Substitutions in a minibinder directed at a DUF1579 domain-containing protein

The target was a DUF1579 domain-containing protein.

Target sequence: MFKYIVVLMMSLSFMPTGQAGEKPAACSSDEYRTLDFWVGSWEVSWKGGKGTNHISKSHGGCVINEKFDSPGLKGMSISMYNKAGGEWRQTWMDDQGSYFDFHGRQDGADYIFHSTPDPEKPEQQLRMVFTDIKADQLTWLWQKTSDGGETWTDQWMIKYRRRH

Starting binder sequence: MTDDEAKRLVVELLERLAQRLIERAEAAGRDAAELRESAANVREYKNPMLFRMAYRAYEHEFGPDEVERLLREVGDDESLAAWRRLLG

Computed backbone of the complex, before any changes:
Amino acid sequence: MFKYIVVLMMSLSFMPTGQAGEKPAACSSDEYRTLDFWVGSWEVSWKGGKGTNHISKSHGGCVINEKFDSPGLKGMSISMYNKAGGEWRQTWMDDQGSYFDFHGRQDGADYIFHSTPDPEKPEQQLRMVFTDIKADQLTWLWQKTSDGGETWTDQWMIKYRRRH
Amino acid sequence: MTDDEAKRLVVELLERLAQRLIERAEAAGRDAAELRESAANVREYKNPMLFRMAYRAYEHEFGPDEVERLLREVGDDESLAAWRRLLG
Repeated sequence: MFKYIVVLMMSLSFMPTGQAGEKPAACSSDEYRTLDFWVGSWEVSWKGGKGTNHISKSHGGCVINEKFDSPGLKGMSISMYNKAGGEWRQTWMDDQGSYFDFHGRQDGADYIFHSTPDPEKPEQQLRMVFTDIKADQLTWLWQKTSDGGETWTDQWMIKYRRRH
Repeated sequence: MTDDEAKRLVVELLERLAQRLIERAEAAGRDAAELRESAANVREYKNPMLFRMAYRAYEHEFGPDEVERLLREVGDDESLAAWRRLLG
């Protein structure tokens, strides 16, 4: 026989809470913020060239927009985190007639976006890598594999320096 | 021709074109440092897109008609065919 009957009255909480009736805004969870390091205005440079890249958010923070501008290439992209797939998606288009679809994930301190492979040449693939990421600087690499991802070679390296 | 042969010919063609543009800029008293850097880097480009980006940058600075005229001046049948194959 228990010597003490403690009626712990689980008092109904009378603290009306906004959390019971409120929904977070779409695209507000942490996954949607993982490319925030890229948002802003950048001076970009590579061996033999330079330009600007302007990265902004739209559609309530769901979409990341890119406007790349240089004398030799003008391009744009849109990116969004696909929560169902657990990955970023980006579509790139430019004034050279290039079109790319990417699947992007974090890999350690880096972010890696693989292009959709040609199903007729599955051992060949292209990717972009965001690396050496700091508040006001980063390195972007365009890389190619011809051996199904066993080795990757740099095709283009862009240095970003944030504009203020 | 192979893609590797076409790349070599396009590199040589772009180097000749850049040299003509450097001469034009310097004769006009203009700074040619970026053109010299572009010419020095063309051999190291691994992506044909960078050849096209260099050419379009030349067009931006000098105008497309002048750049095309100079390209035809420095090109031969083989190098211009390589250009069309790779960049056309």

All structures and changes in binding described here were computational predictions, and none was measured in the laboratory.

(1) The first step combined Asn47Thr and Met53His. In the starting binder, the first parent, loop residue Asn47 touched target Gln155, while Met53 on helix 3 lay against target Trp46, Gly72, Leu73 and Trp156. Predicted affinity fell sharply, and the parent was kept. The variant could not be placed reliably on the target, possibly because a polar imidazole suited this largely nonpolar patch poorly.

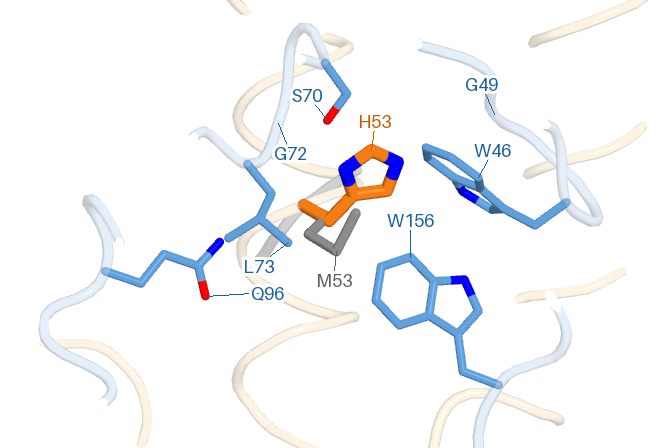
Met53His is shown near target Trp46, Leu73 and Trp156, with the old side chain gray, the new one orange and target residues blue. The close-ups each come from a single predicted structure, whose polar contacts are dashed; the text follows the consensus of the predictions, so the two can differ.

(2) Glu37Asp shortened a helix 2 side chain that touched target Gly48, and Met49Phe replaced a helix 3 residue resting on target Trp156. Predicted affinity rose greatly, and this variant became the parent. Asp37 hydrogen-bonded to the Gly48 backbone and Phe49 met both Trp142 and Trp156 of the target, although binder Met53 left target Gly72. Aromatic packing, the new hydrogen bond or both may have supplied the gain.

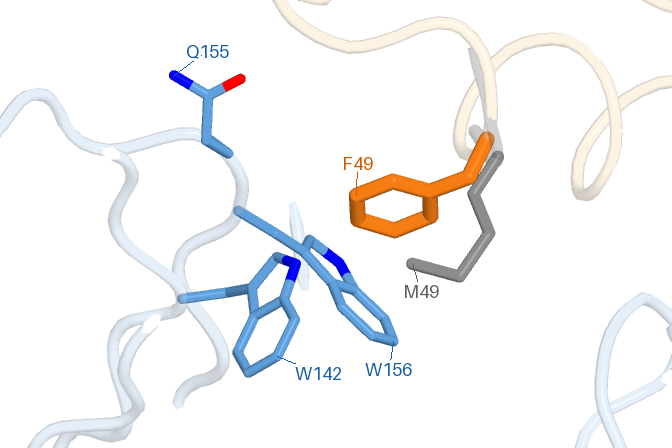
Met49Phe is shown with target Trp142, Gln155 and Trp156.

(3) Glu34Ser removed the binder's salt-bridge partner for target Lys50, while Ala57Val enlarged a residue touching target Pro71. The pair was predicted to destabilize the complex severely and was dropped. No dependable binding arrangement emerged. Loss of the charge pair and crowding by a branched side chain were both plausible causes.

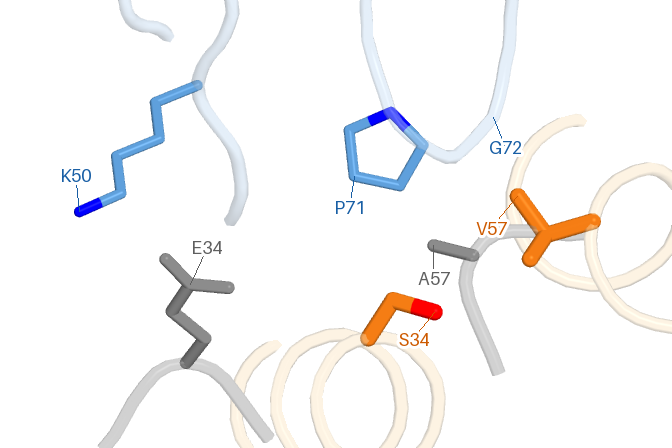
Ala57Val and Glu34Ser appear with target Lys50, Pro71 and Gly72.

(4) Asn47Thr was next paired with His60Arg. In the parent, Asn47 hydrogen-bonded to target Gln155, and His60 on helix 3 leaned on target Pro71. The substitutions were expected to hurt and were not retained. Thr47 still touched Gln155 but lost the hydrogen bond, and binder Tyr45 lost its bond to the backbone of target Lys47. Arg60 bonded to the target backbone at Ser70 and Pro71 but approached Lys74, where repulsion may have offset those gains.

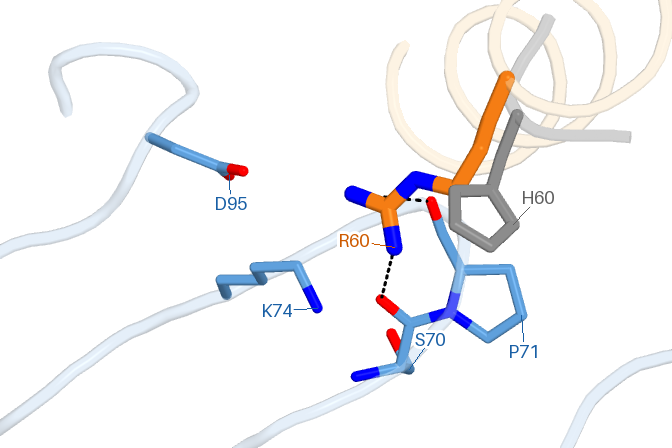
His60Arg is drawn beside target Ser70, Pro71 and Lys74.

(5) Phe49Glu and Met53Phe altered two binder residues that shared target Trp156, the first also touching Trp142 and the second Trp46 and Leu73. A large fall in predicted affinity left the parent in place. The modelled complex was too uncertain to interpret, but a carboxylate among tryptophans would probably be costly to desolvate, and a rigid ring might not fit where methionine had.

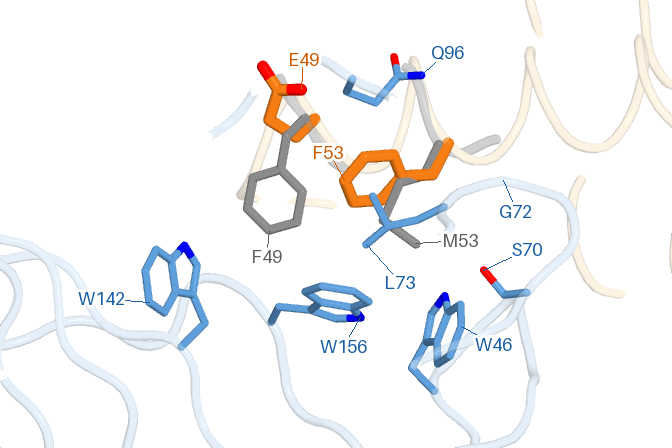
Met53Phe and Phe49Glu are shown among target Trp46, Leu73, Trp142 and Trp156.

(6) Asp37Asn neutralized the binder residue bonded to the backbone of target Gly48, and Ala57Gly removed the methyl group touching target Pro71. Together they were expected to hurt considerably, so neither was kept. The variant found no convincing position on the target. Glycine may have loosened helix 3, and the lost negative charge may have mattered near the target's lysines.

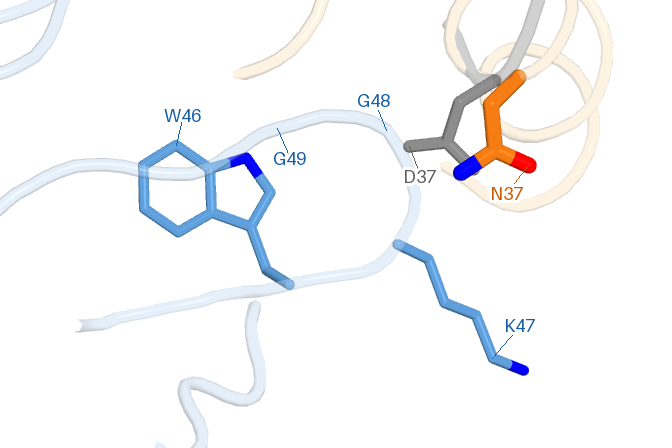
Asp37Asn is superposed on the parent's pose beside target Lys47, Gly48 and Gly49.

(7) Asp37Asn returned with Phe49Leu, changing the binder's contacts with target Gly48 and with Trp142 and Trp156, respectively. Predicted affinity fell steeply, and the parent stood. Asn37 shifted to target Lys47 and lacked the Gly48 hydrogen bond, Leu49 kept only Trp156, and the salt bridge from binder Glu34 to target Lys50 disappeared. The result suggested a preference for an acid at position 37, a phenyl ring at 49, or both.

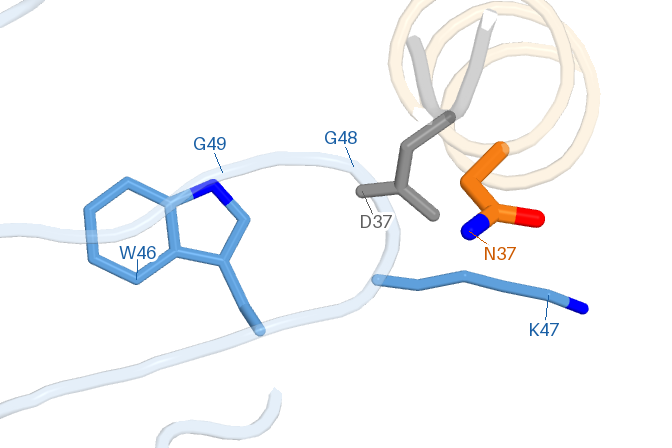
Asp37Asn appears with target Trp46, Lys47, Gly48 and Gly49.

(8) Leu50Ser and Arg56Tyr both lay on helix 3, where Leu50 had contacted target Trp156 and Arg56 had stretched across target Gly72 and Gln96. This step was predicted to destabilize the complex strongly and was discarded. New contacts could not be assigned with confidence. Serine would offer the tryptophan little nonpolar surface, while tyrosine would lack arginine's flexibility and its positive charge near target Asp95.

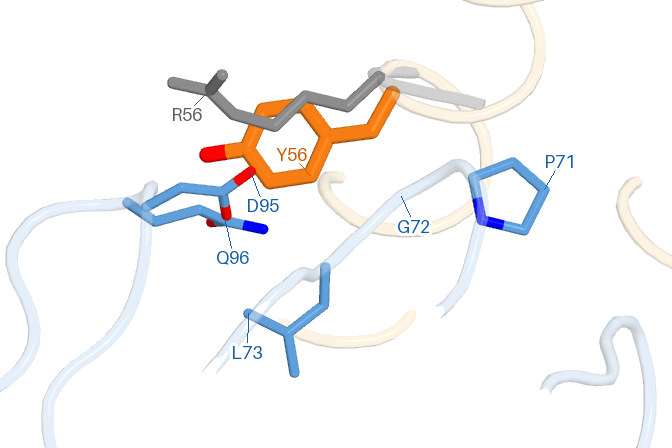
Arg56Tyr is overlaid on the parent's pose with target Gly72, Asp95 and Gln96.

(9) Ile22Val changed a helix 1 residue with no persistent target contact, and Met53Val shortened the side chain facing target Trp46, Leu73 and Trp156. The pair was predicted to stabilize the complex and was carried forward. Val53 sat against target Gly72 and Leu73, while binder Phe49 exchanged target Trp142 for Leu73. A compact nonpolar residue may have seated helix 3 better, although an indirect contribution from Val22 could not be excluded.

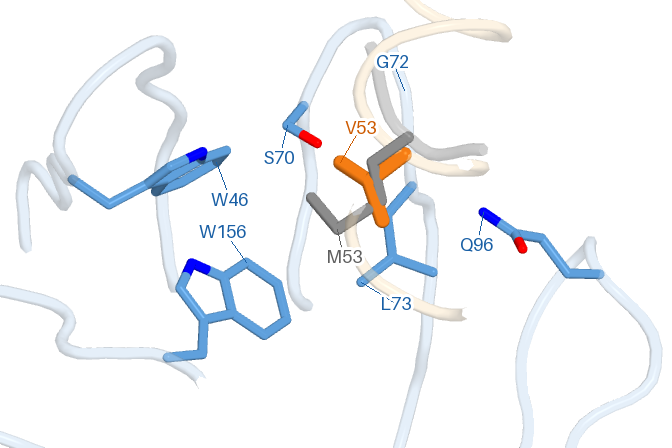
Met53Val is shown with target Trp46, Gly72, Leu73 and Trp156.

(10) Asn41Asp introduced an acid where helix 2 touched target Lys47, and Ala57Ile added bulk against target Pro71. Predicted affinity fell markedly, and both were rejected. Asp41 kept the Lys47 contact, and Ile57 reached target Gly72 as well as Pro71. Elsewhere, binder Asp37 lost target Gly48, while binder Glu44 gained a salt bridge to Lys47. With valine, glycine and isoleucine all appearing in poorer variants, position 57 seemed to suit alanine, though none had been tested alone.

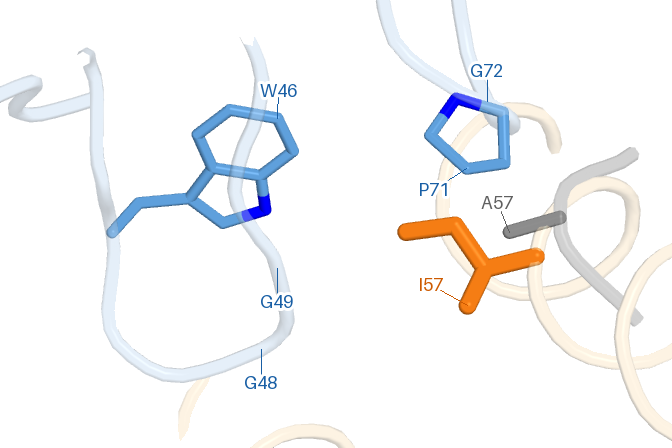
Ala57Ile is drawn with target Trp46, Pro71 and Gly72.

(11) Ala40Glu altered a helix 2 residue without a regular target partner, and Lys46Pro replaced a binder loop residue that only grazed target Asp154 and Gln155. Predicted affinity rose, giving a new parent. Glu40 merely brushed target Lys47, and Pro46 made no lasting contact. Binder Glu44 paired with Lys47, binder Tyr45 reached Asp154 and binder Asp37 moved from Gly48 to Lys47, but the same shifts had occurred in step 10, so contacts did not explain the gain. Proline may have stiffened the loop, or the added negative charge may have complemented the target's lysines.

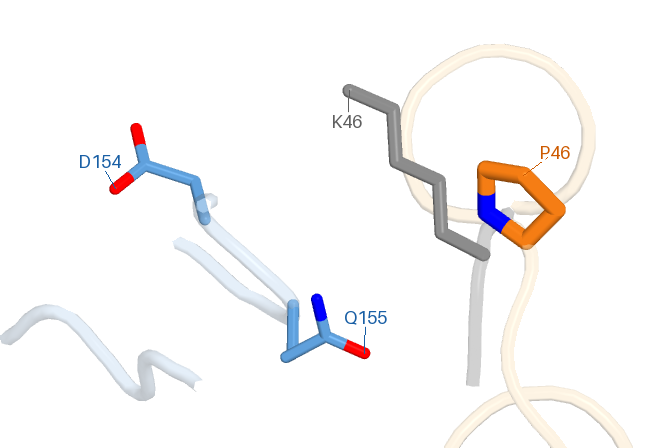
Lys46Pro appears beside target Asp154 and Gln155.

(12) Phe49His changed the binder ring lying on target Leu73, Gln96 and Trp156, while Arg56Ser shortened a residue that touched target Gly72 and Gln96 and bonded to the Asp95 backbone. The combination was expected to hurt and was set aside. His49 retained only Trp156. Ser56 kept Gly72 and hydrogen-bonded to Gln96 but lost Asp95, and binder Arg52 no longer packed against Gln96. The smaller side chains probably covered this surface less completely.

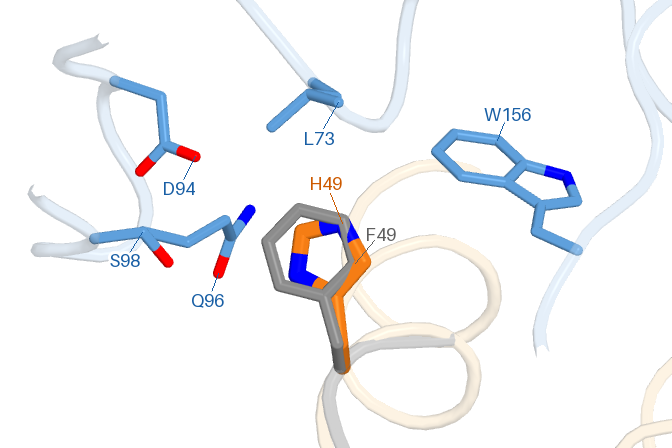
Phe49His is shown with target Leu73, Gln96 and Trp156.

(13) Leu50Trp and His60Tyr placed larger aromatic residues at the binder's contacts with target Trp156 and Pro71, respectively. They were predicted to destabilize the complex greatly, and the parent was retained. No trustworthy structure of the complex resulted, so crowding along helix 3 remained only a possible explanation.

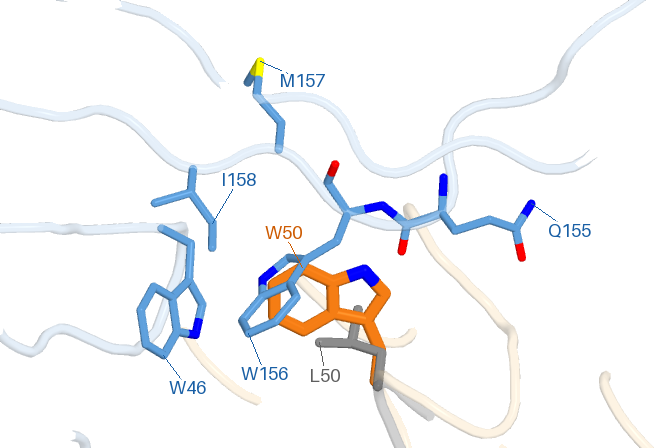
Leu50Trp is superposed on the parent's pose near target Trp46, Gln155 and Trp156.

(14) Ser38Ala changed a helix 2 residue that lightly touched target Lys47 and Gly48, and Val53His replaced the side chain then contacting target Gly72, Leu73 and Trp156. Predicted affinity fell far below that of the parent, which was kept. Ala38 rested on Gly48, while His53 preserved valine's partners, added target Trp46 and hydrogen-bonded to target Ser70. These added contacts did not account for the loss. As in step 1, burying a polar ring may have cost more than it returned.

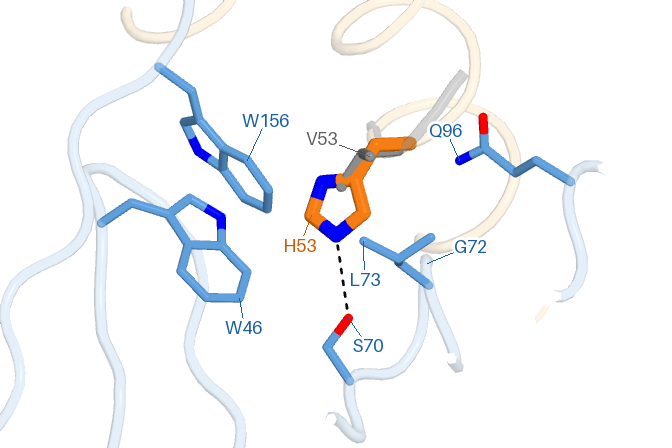
Val53His is drawn among target Trp46, Ser70, Leu73 and Trp156.

(15) Val53Gly removed the side chain facing target Gly72, Leu73 and Trp156, and Gly88Arg changed the binder's C-terminal residue, which had no stable target contact. The pair was expected to hurt and was not adopted. Gly53 only skimmed target Gly72 and Gln96, and Arg88 found no consistent partner. Binder Arg56 also lost its packing against Gln96, as did Ala57 against target Pro71, suggesting that a side chain at position 53 helped to seat the neighbouring turn of helix.

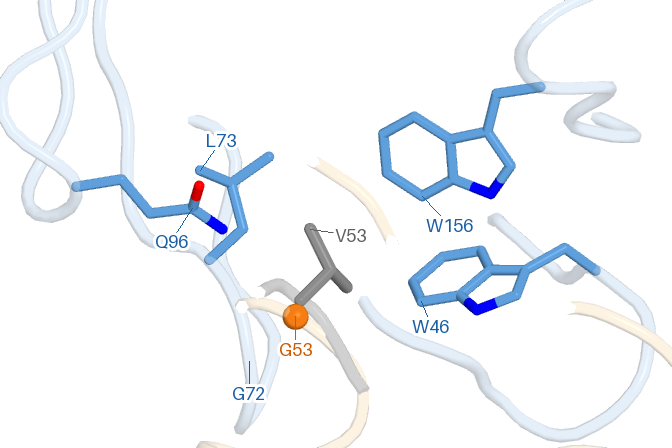
Val53Gly appears with target Gly72, Leu73, Gln96 and Trp156.

The best design overall came from step 11 and carried Ile22Val, Glu37Asp, Ala40Glu, Lys46Pro, Met49Phe and Met53Val. Its predicted affinity was far above that of the starting binder, and its interface was modelled with confidence.

Final binder sequence: MTDDEAKRLVVELLERLAQRLVERAEAAGRDAAELRDSAENVREYPNPFLFRVAYRAYEHEFGPDEVERLLREVGDDESLAAWRRLLG

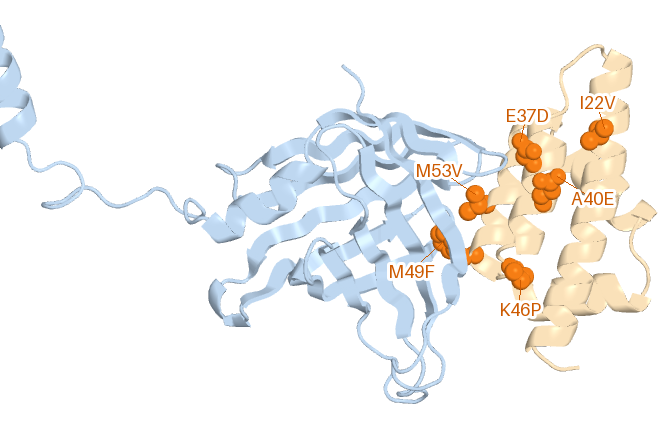
The final complex is shown with the target pale blue, the binder pale orange and the side chains that differ from the start as orange spheres.

Because substitutions came in pairs, the preferences of single positions remained inferences. The predictions favored a nonpolar core on binder helix 3, with phenylalanine at 49 and a compact valine at 53 against target Leu73 and Trp156, and leucine at 50 against Trp156. Around this core, binder Arg52 and Arg56 lay along target Gln96, and the small Ala57 and His60 met target Pro71. On helix 2, the predictions favored acids facing the target's lysines, with Glu34 at Lys50 and with Asp37 and Glu44, alongside neutral Asn41, at Lys47. In the binder loop, Tyr45 covered target Asp154 to Trp156 and Asn47 bonded to the Gln155 backbone, with proline between them.

The predictions disfavored variants with histidine, phenylalanine or glycine at binder position 53, glutamate, leucine or histidine at 49, or residues larger or smaller than the originals at 50 and 57. They also weighed against variants that removed the acid at 34 or 37 or replaced Asn41, Asn47, Arg56 or His60. Overall, they favored closely fitting nonpolar side chains bordered by complementary charges over added bulk or polar groups in the core.